Round by round: a nanobody against a bacterial TfoX/Sxy family protein

The target is a TfoX/Sxy family protein from bacteria.

Target sequence: MNDLLAGLPALTHRRMFGAYGLYSAGRFFAIIDDGTLYLKADEALKEEFKEAGSIVFSYPMKDGEVATLNYWSLPEEALEDHELAKVWALKSIAIANPPKKR

Starting nanobody sequence: QVQLQESGGGLVQAGGSLRLSCAASGTGFRIPIMGWYRQAPGKERELVASIASDGSTNYADSVKGRFTISRDNAKNTVYLQMNSLKPEDTAVYYCAVLVIDLSPSRDLRMYWGQGTQVTVSS

A model of the two together, with the target as the first chain:
Amino acid sequence: MNDLLAGLPALTHRRMFGAYGLYSAGRFFAIIDDGTLYLKADEALKEEFKEAGSIVFSYPMKDGEVATLNYWSLPEEALEDHELAKVWALKSIAIANPPKKR
Amino acid sequence: QVQLQESGGGLVQAGGSLRLSCAASGTGFRIPIMGWYRQAPGKERELVASIASDGSTNYADSVKGRFTISRDNAKNTVYLQMNSLKPEDTAVYYCAVLVIDLSPSRDLRMYWGQGTQVTVSS
Repeated sequence: MNDLLAGLPALTHRRMFGAYGLYSAGRFFAIIDDGTLYLKADEALKEEFKEAGSIVFSYPMKDGEVATLNYWSLPEEALEDHELAKVWALKSIAIANPPKKR
Repeated sequence: QVQLQESGGGLVQAGGSLRLSCAASGTGFRIPIMGWYRQAPGKERELVASIASDGSTNYADSVKGRFTISRDNAKNTVYLQMNSLKPEDTAVYYCAVLVIDLSPSRDLRMYWGQGTQVTVSS
């Protein structure tokens, strides 16, 4: 995973219990959960992810319900293509919220 | 936005017990996971225990069988019952919550308590 996204500006990560959050220059743009990279989307970008066959990040709720968050798995074609993975990641970074101040 | 109120730390003799609690307050968010980390002097912060909103739990190997995490979803409060305490459990314990902001951005963020000292004397 780290090698796939090498070269992104100021790439850092923070643990979030069993998952990791990824930041580029302080912008939170991705989640790694159980080995899968999920990239932040807005309404337009999620349609691109859907067309590429990506799946949406989901998490369990009480009573067996499942909720989703607008983060989408890296398309399979990008898993073996560092340049394509960077293209997708940069789209997510571009729509990510600016860093929050201390 | 999200505010955390921790309680329950202190000094206890080895073999004793303590119960930590952490209440998350505010509106406009969901909390899929709550838990505790700890950090001893000169060491990295480590996960102690976590509990998801569906009740599933995770524990560090060093505390399994001695610590129990539980959660009251109605109060957004997480509890850590710490039994059979050992001097190596001495650390600052930080409440941590993973929050989903329900605003249009719908972002994911960790919030941290200020920490509470737990000291286990031999």

Every structure and every binding outcome below is computed, a model's reasonable guess and not a laboratory measurement. Residues are numbered sequentially along each chain.

1. What happens if S105, a small polar residue in the binder's CDR3, becomes an acid through S105D? Prediction: no real difference, so the template keeps S105. In the template, the serine only grazes the target's K40 and N97. The aspartate settles against N97, but no salt bridge to K40 appears. A likely reason for the flat result is that the binder's D107 already pairs with that lysine, leaving a second acid little to add.

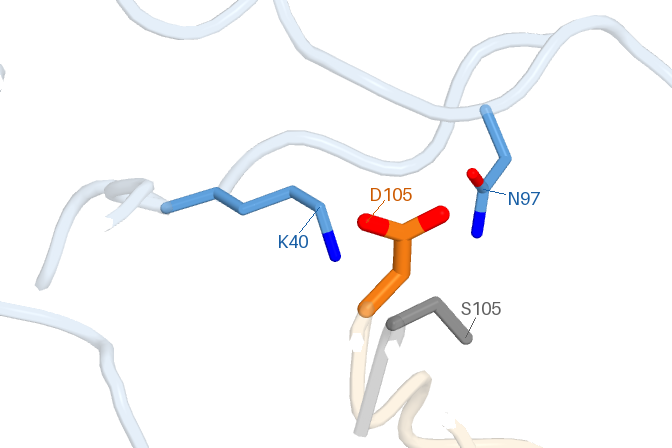
Close-up of S105D, with the old side chain in gray, the new one in orange and the target's K40 and N97 in blue. The close-ups each come from a single predicted structure, whose polar contacts are dashed; the text counts only contacts that most of the models share.

2. What do two CDR3 substitutions do together, P104A+R109D, the second of them reversing a charge? Prediction: the pair is predicted to bind better and becomes the new template. Position 104 has no lasting contact with the target before or after. R109 starts out near the target's K100, positive beside positive, while D109 forms a salt bridge with the target's R14. Swapping a repulsion for an attraction probably helps, but the two substitutions came together, so neither can claim the gain.

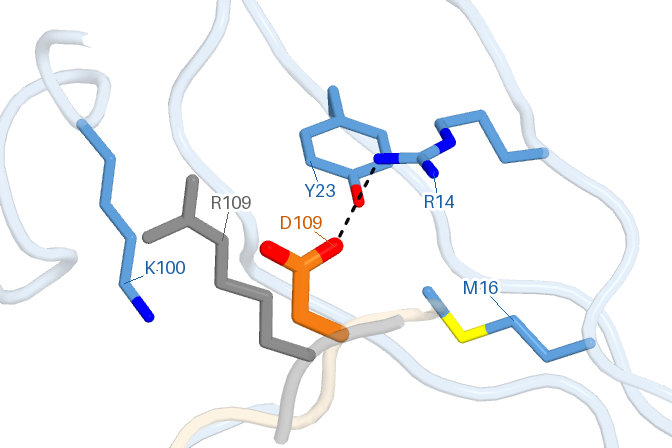
Close-up of R109D, with the target's R14, M16, Y23 and K100.

3. Can the CDR2 residue S53 be exchanged for a large aromatic one, S53Y? Prediction: the modelled interaction gets weaker, and S53 stays. The serine's side chain hydrogen-bonds to the backbone of the target's P60. The tyrosine gives that up and lies against M61 and K62 instead. The new contacts don't make up for the change, perhaps because so bulky a ring is hard to fit here.

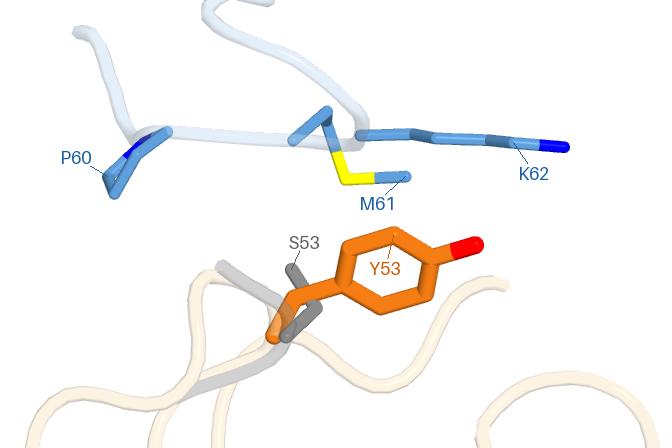
Close-up of S53Y, with the target's P60, M61 and K62.

4. Next door in CDR2, how does replacing an acid with a greasy ring, D54F, fare? Prediction: it falls far behind, and the template is unchanged. Both D54 and F54 rest against the target's P60, so the local contact doesn't explain the drop. The losses lie elsewhere: S53's hydrogen bond to the P60 backbone, D107's contact with F28 and D109's salt bridge with R14. The large, uncharged ring may disturb how the binder sits as a whole.

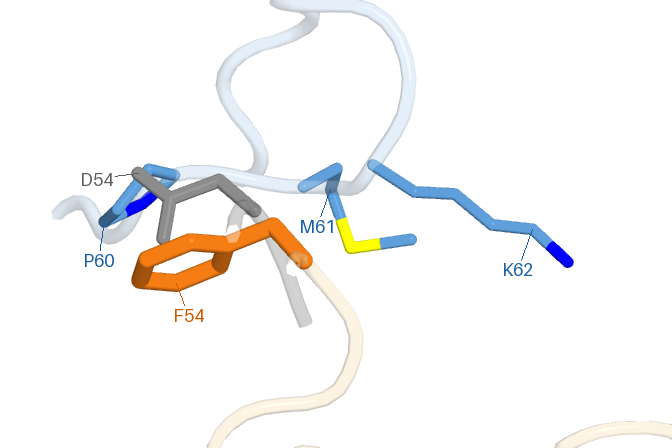
Close-up of D54F, with the target's P60, M61 and K62.

5. What if a CDR1 residue gains a charge while a CDR3 residue is trimmed, I33R+L98V? Prediction: the double variant is expected to bind far worse, and neither substitution is kept. I33 and L98 both lie against the target's F17, and L98 also reaches M16. R33 still touches F17 and adds Y59, while V98 loses M16. A charged side chain is a poor match for a greasy phenylalanine, which may be part of the trouble, but the pair was not tested separately.

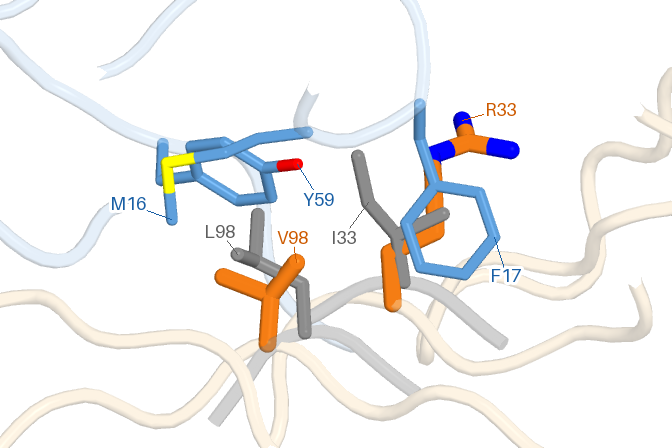
Close-up of I33R and L98V, with the target's M16, F17 and Y59.

6. Does L108, in CDR3, tolerate a shorter greasy side chain, L108V? Prediction: it comes out behind, so the leucine remains. L108 nestles among the target's F28, I31 and L69. V108 keeps F28 and picks up M16 but no longer reaches I31 or L69. Valine is smaller and probably fills this greasy patch less well. The binder's D107 also loses its contacts with F28 and Y71.

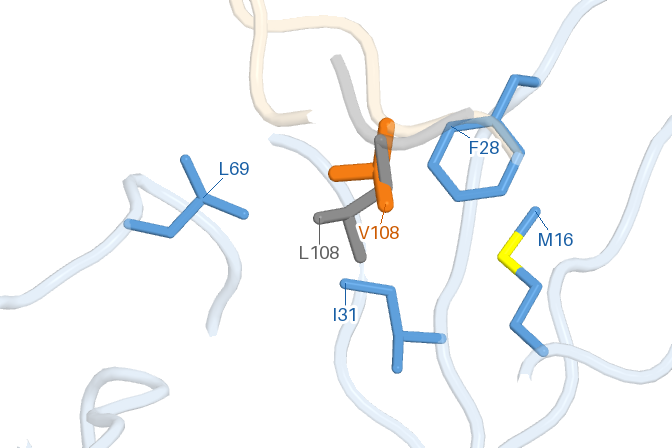
Close-up of L108V, with the target's M16, F28, I31 and L69.

7. Back at position 53 in CDR2, what does a modest polar replacement do, S53N? Prediction: the variant comes out ahead and becomes the new template. N53 rests against the target's M61, in place of the serine's hydrogen bond to the P60 backbone. Tyrosine gave up that same bond, so its loss cannot be decisive. Size is the likelier difference: asparagine is only a little larger than serine and stays polar, whereas tyrosine is much bulkier.

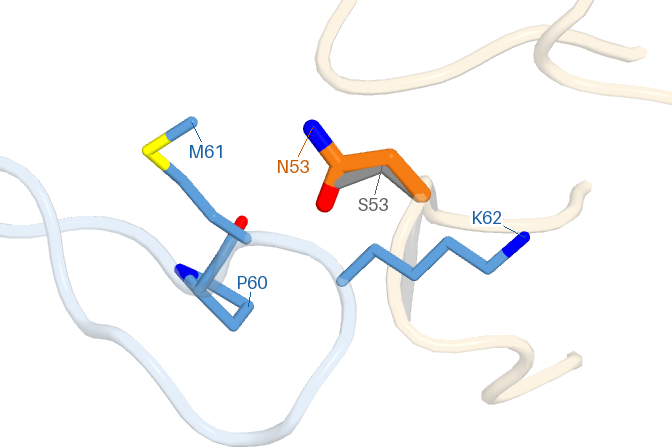
Close-up of S53N, with the target's P60, M61 and K62.

8. Can the acid at position 107 of CDR3 give way to a greasy residue, D107I? Prediction: binding is expected to be far worse, and the model no longer settles on a trustworthy pose. The template keeps D107. That aspartate forms a salt bridge with the target's K40, hydrogen-bonds to Y71 and lies against F28. Isoleucine has no charge and cannot hydrogen-bond through its side chain, which probably leaves the lysine without a partner.

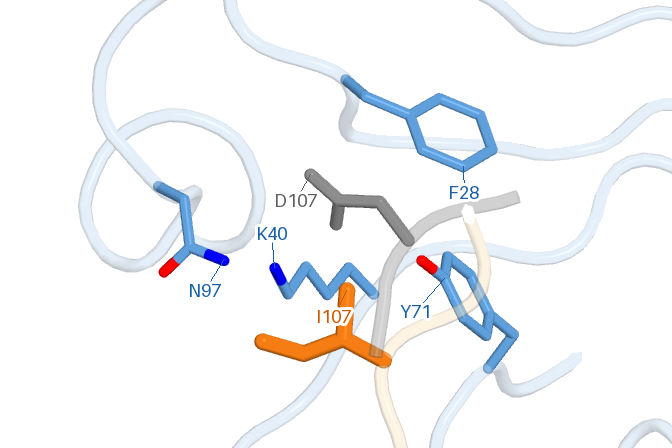
Close-up of D107I, with the target's F28, K40, Y71 and N97.

9. Do two aromatic rings in place of two acids, D54F in CDR2 and D107Y in CDR3, suit the target? Prediction: the modelled interaction becomes much weaker, and both acids stay. F54 touches the target's P60 and K62. Y107 leans on K40, N70 and Y71 and hydrogen-bonds to the A41 backbone, but the salt bridge with K40 is gone and the whole binder shifts. Losing that charge pair probably hurts, yet D54F also did badly alone, so the blame cannot be divided.

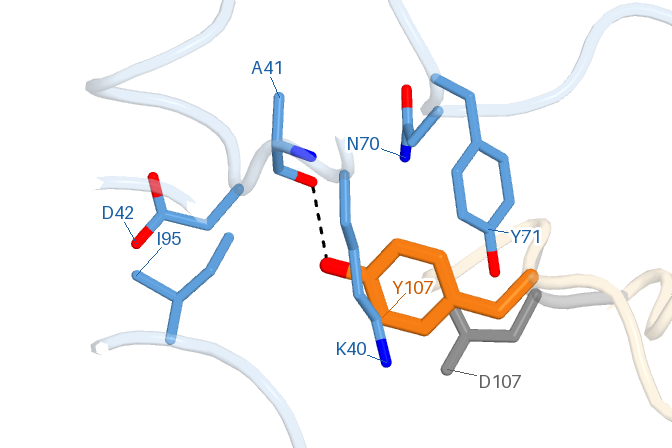
Close-up of D107Y, the old binder laid onto the new pose, with the target's K40, A41, D42, N70, Y71 and I95.

10. What if L108V is tried again, this time with a ring elsewhere in CDR3, V97Y+L108V? Prediction: the pair is predicted to bind worse, and the template stands. Position 97 only brushes the target's F17, whether valine or tyrosine. V108 holds on to M16 and F28 but loses I31 and L69, much as in the earlier valine round. The shorter side chain again looks like a poorer filler, though the effect of V97Y is not isolated.

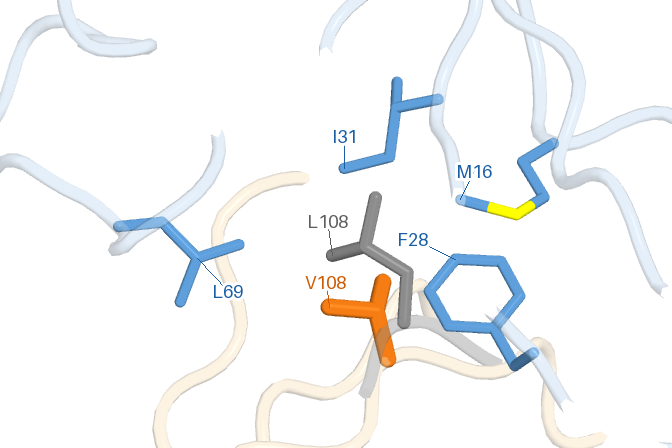
Close-up of L108V, with the target's M16, F28, I31 and L69.

11. How does M34, in CDR1, respond to an aromatic replacement, M34F? Prediction: this one falls behind, and the methionine stays. Either side chain makes only marginal contact with the target's F17. S105 loses a backbone hydrogen bond to N97, but the contacts give no clear reason for the result. The rigid ring may fit less well among the binder's own residues than flexible methionine does.

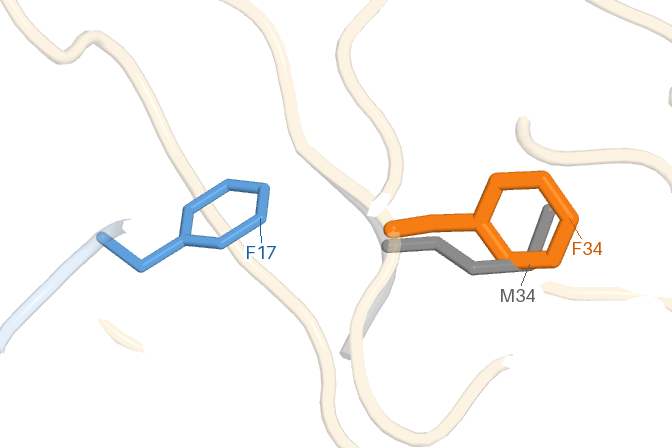
Close-up of M34F, with the target's F17.

12. Can G35, also in CDR1, carry a long charged side chain, G35R? Prediction: the variant is expected to bind far worse, without a pose the model can trust, so G35 remains. The glycine lies close to the target's F17 but has little contact with it. Glycine has no side chain beyond a hydrogen, so a large, charged arginine probably finds no room here.

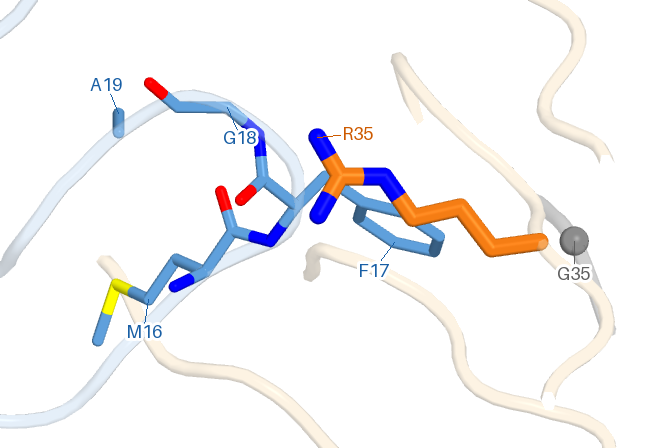
Close-up of G35R, the variant laid onto the earlier design's pose, with the target's M16, F17, G18 and A19.

13. And if M34 is cut down instead of replaced by a ring, M34A? Prediction: it ranks far below the template, which keeps its methionine. A34, like M34, scarcely meets the target's F17. The visible losses are at neighbors: A96 no longer rests against F17, and S105 drops its backbone hydrogen bond to N97. The small alanine may leave a gap that lets nearby residues move.

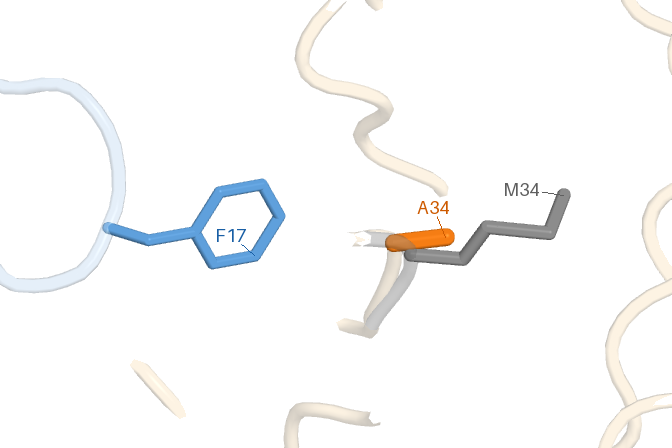
Close-up of M34A, with the target's F17.

14. What about keeping L108's size but changing its shape, L108I? Prediction: the modelled interaction gets weaker, and leucine holds its place. I108 still touches the target's F28, I31 and L69 but loses M16, and D107 loses its contacts with F28 and Y71. Isoleucine has as many carbons as leucine, so size alone isn't the answer. Like valine, it branches right beside the backbone, which may suit this patch less well.

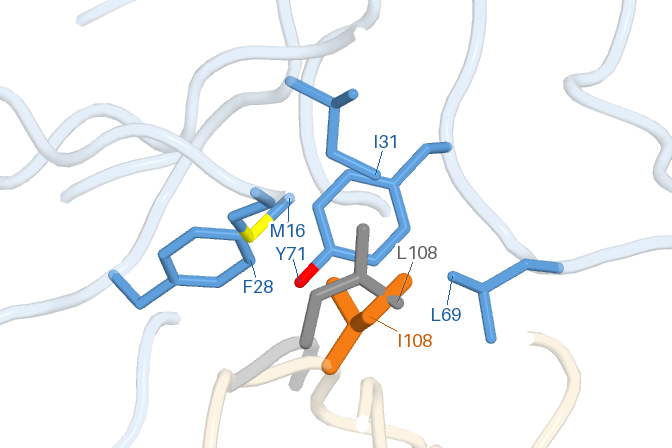
Close-up of L108I, with the target's M16, F28, I31, L69 and Y71.

15. Does a long, unbranched side chain do the same job at this position, L108M? Prediction: the two are practically level, and the template keeps leucine. M108 touches the target's F28, I31 and L69, and trades M16 for F57. Methionine is greasy and flexible, with no branch near the backbone, which may be why it copes where valine and isoleucine fall short.

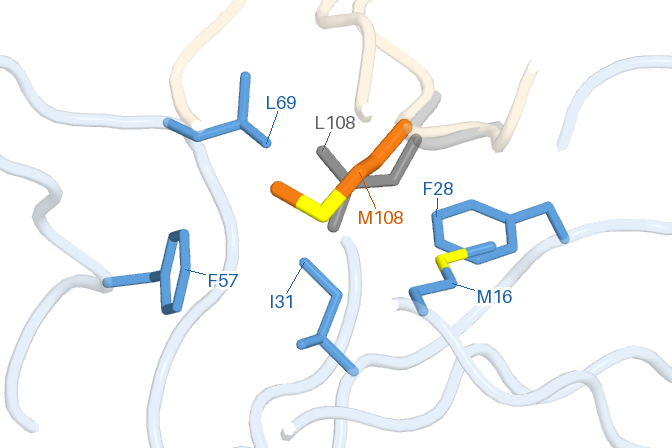
Close-up of L108M, with the target's M16, F28, I31, F57 and L69.

16. Finally for CDR3, what if D109 loses its charge and most of its side chain, D109A? Prediction: the change is predicted to bind better, and it is carried forward. D109's salt bridge with the target's R14 disappears, and A109 merely skims M16. Elsewhere, R106 gains a hydrogen bond to the A41 backbone and contact with N70, while S105 loses its hydrogen bond to N97 and D107 its bond to Y71. A small neutral residue may avoid the cost of pulling a charge out of water, but the contacts don't settle it.

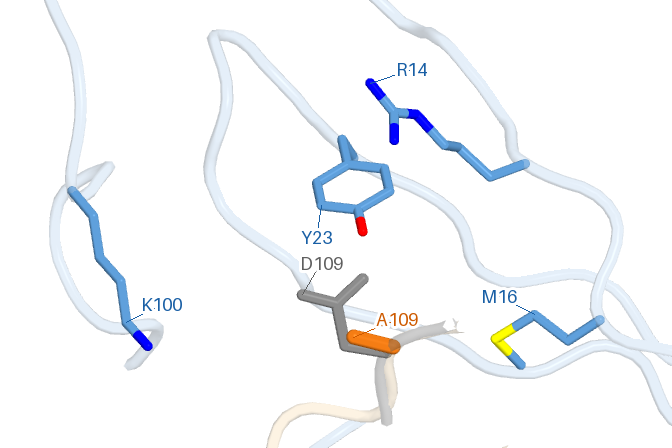
Close-up of D109A, with the target's R14, M16, Y23 and K100.

The best design overall is the one from this last round. It carries S53N, P104A and R109A relative to the start, and is predicted to bind far better than the starting nanobody.

Final nanobody sequence: QVQLQESGGGLVQAGGSLRLSCAASGTGFRIPIMGWYRQAPGKERELVASIANDGSTNYADSVKGRFTISRDNAKNTVYLQMNSLKPEDTAVYYCAVLVIDLSASRDLAMYWGQGTQVTVSS

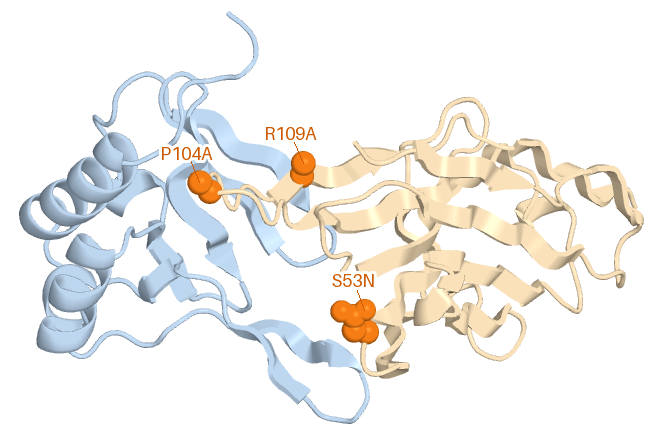
The whole final complex, target in pale blue and binder in pale orange, with the side chains that differ from the start as orange spheres.

What this target wants from a binder

The predictions favor a greasy core ringed by a few well-placed polar groups. The binder's I33, Y37, L47, A96, L98 and M110 gather around the target's F17. Most were never varied, and I33R+L98V did badly only as a pair, so greasy side chains are a sensible default there, not a proven need. Position 108 is better tested: it favors leucine or methionine over valine or isoleucine.

Position 107 favors an acid facing the target's K40. Isoleucine fails clearly in the predictions, while tyrosine was tried only alongside D54F. In CDR2, position 53 favors a small polar residue, asparagine above serine, and not tyrosine; phenylalanine at 54 is best avoided. M34 and G35 barely meet the target, yet every replacement tried there was predicted to do worse.

At position 109, alanine is favored over aspartate even though it gives up a salt bridge, so an extra charge pair is not automatically a gain. Arginine near the target's K100 looks unwise, but its removal was tested only together with P104A.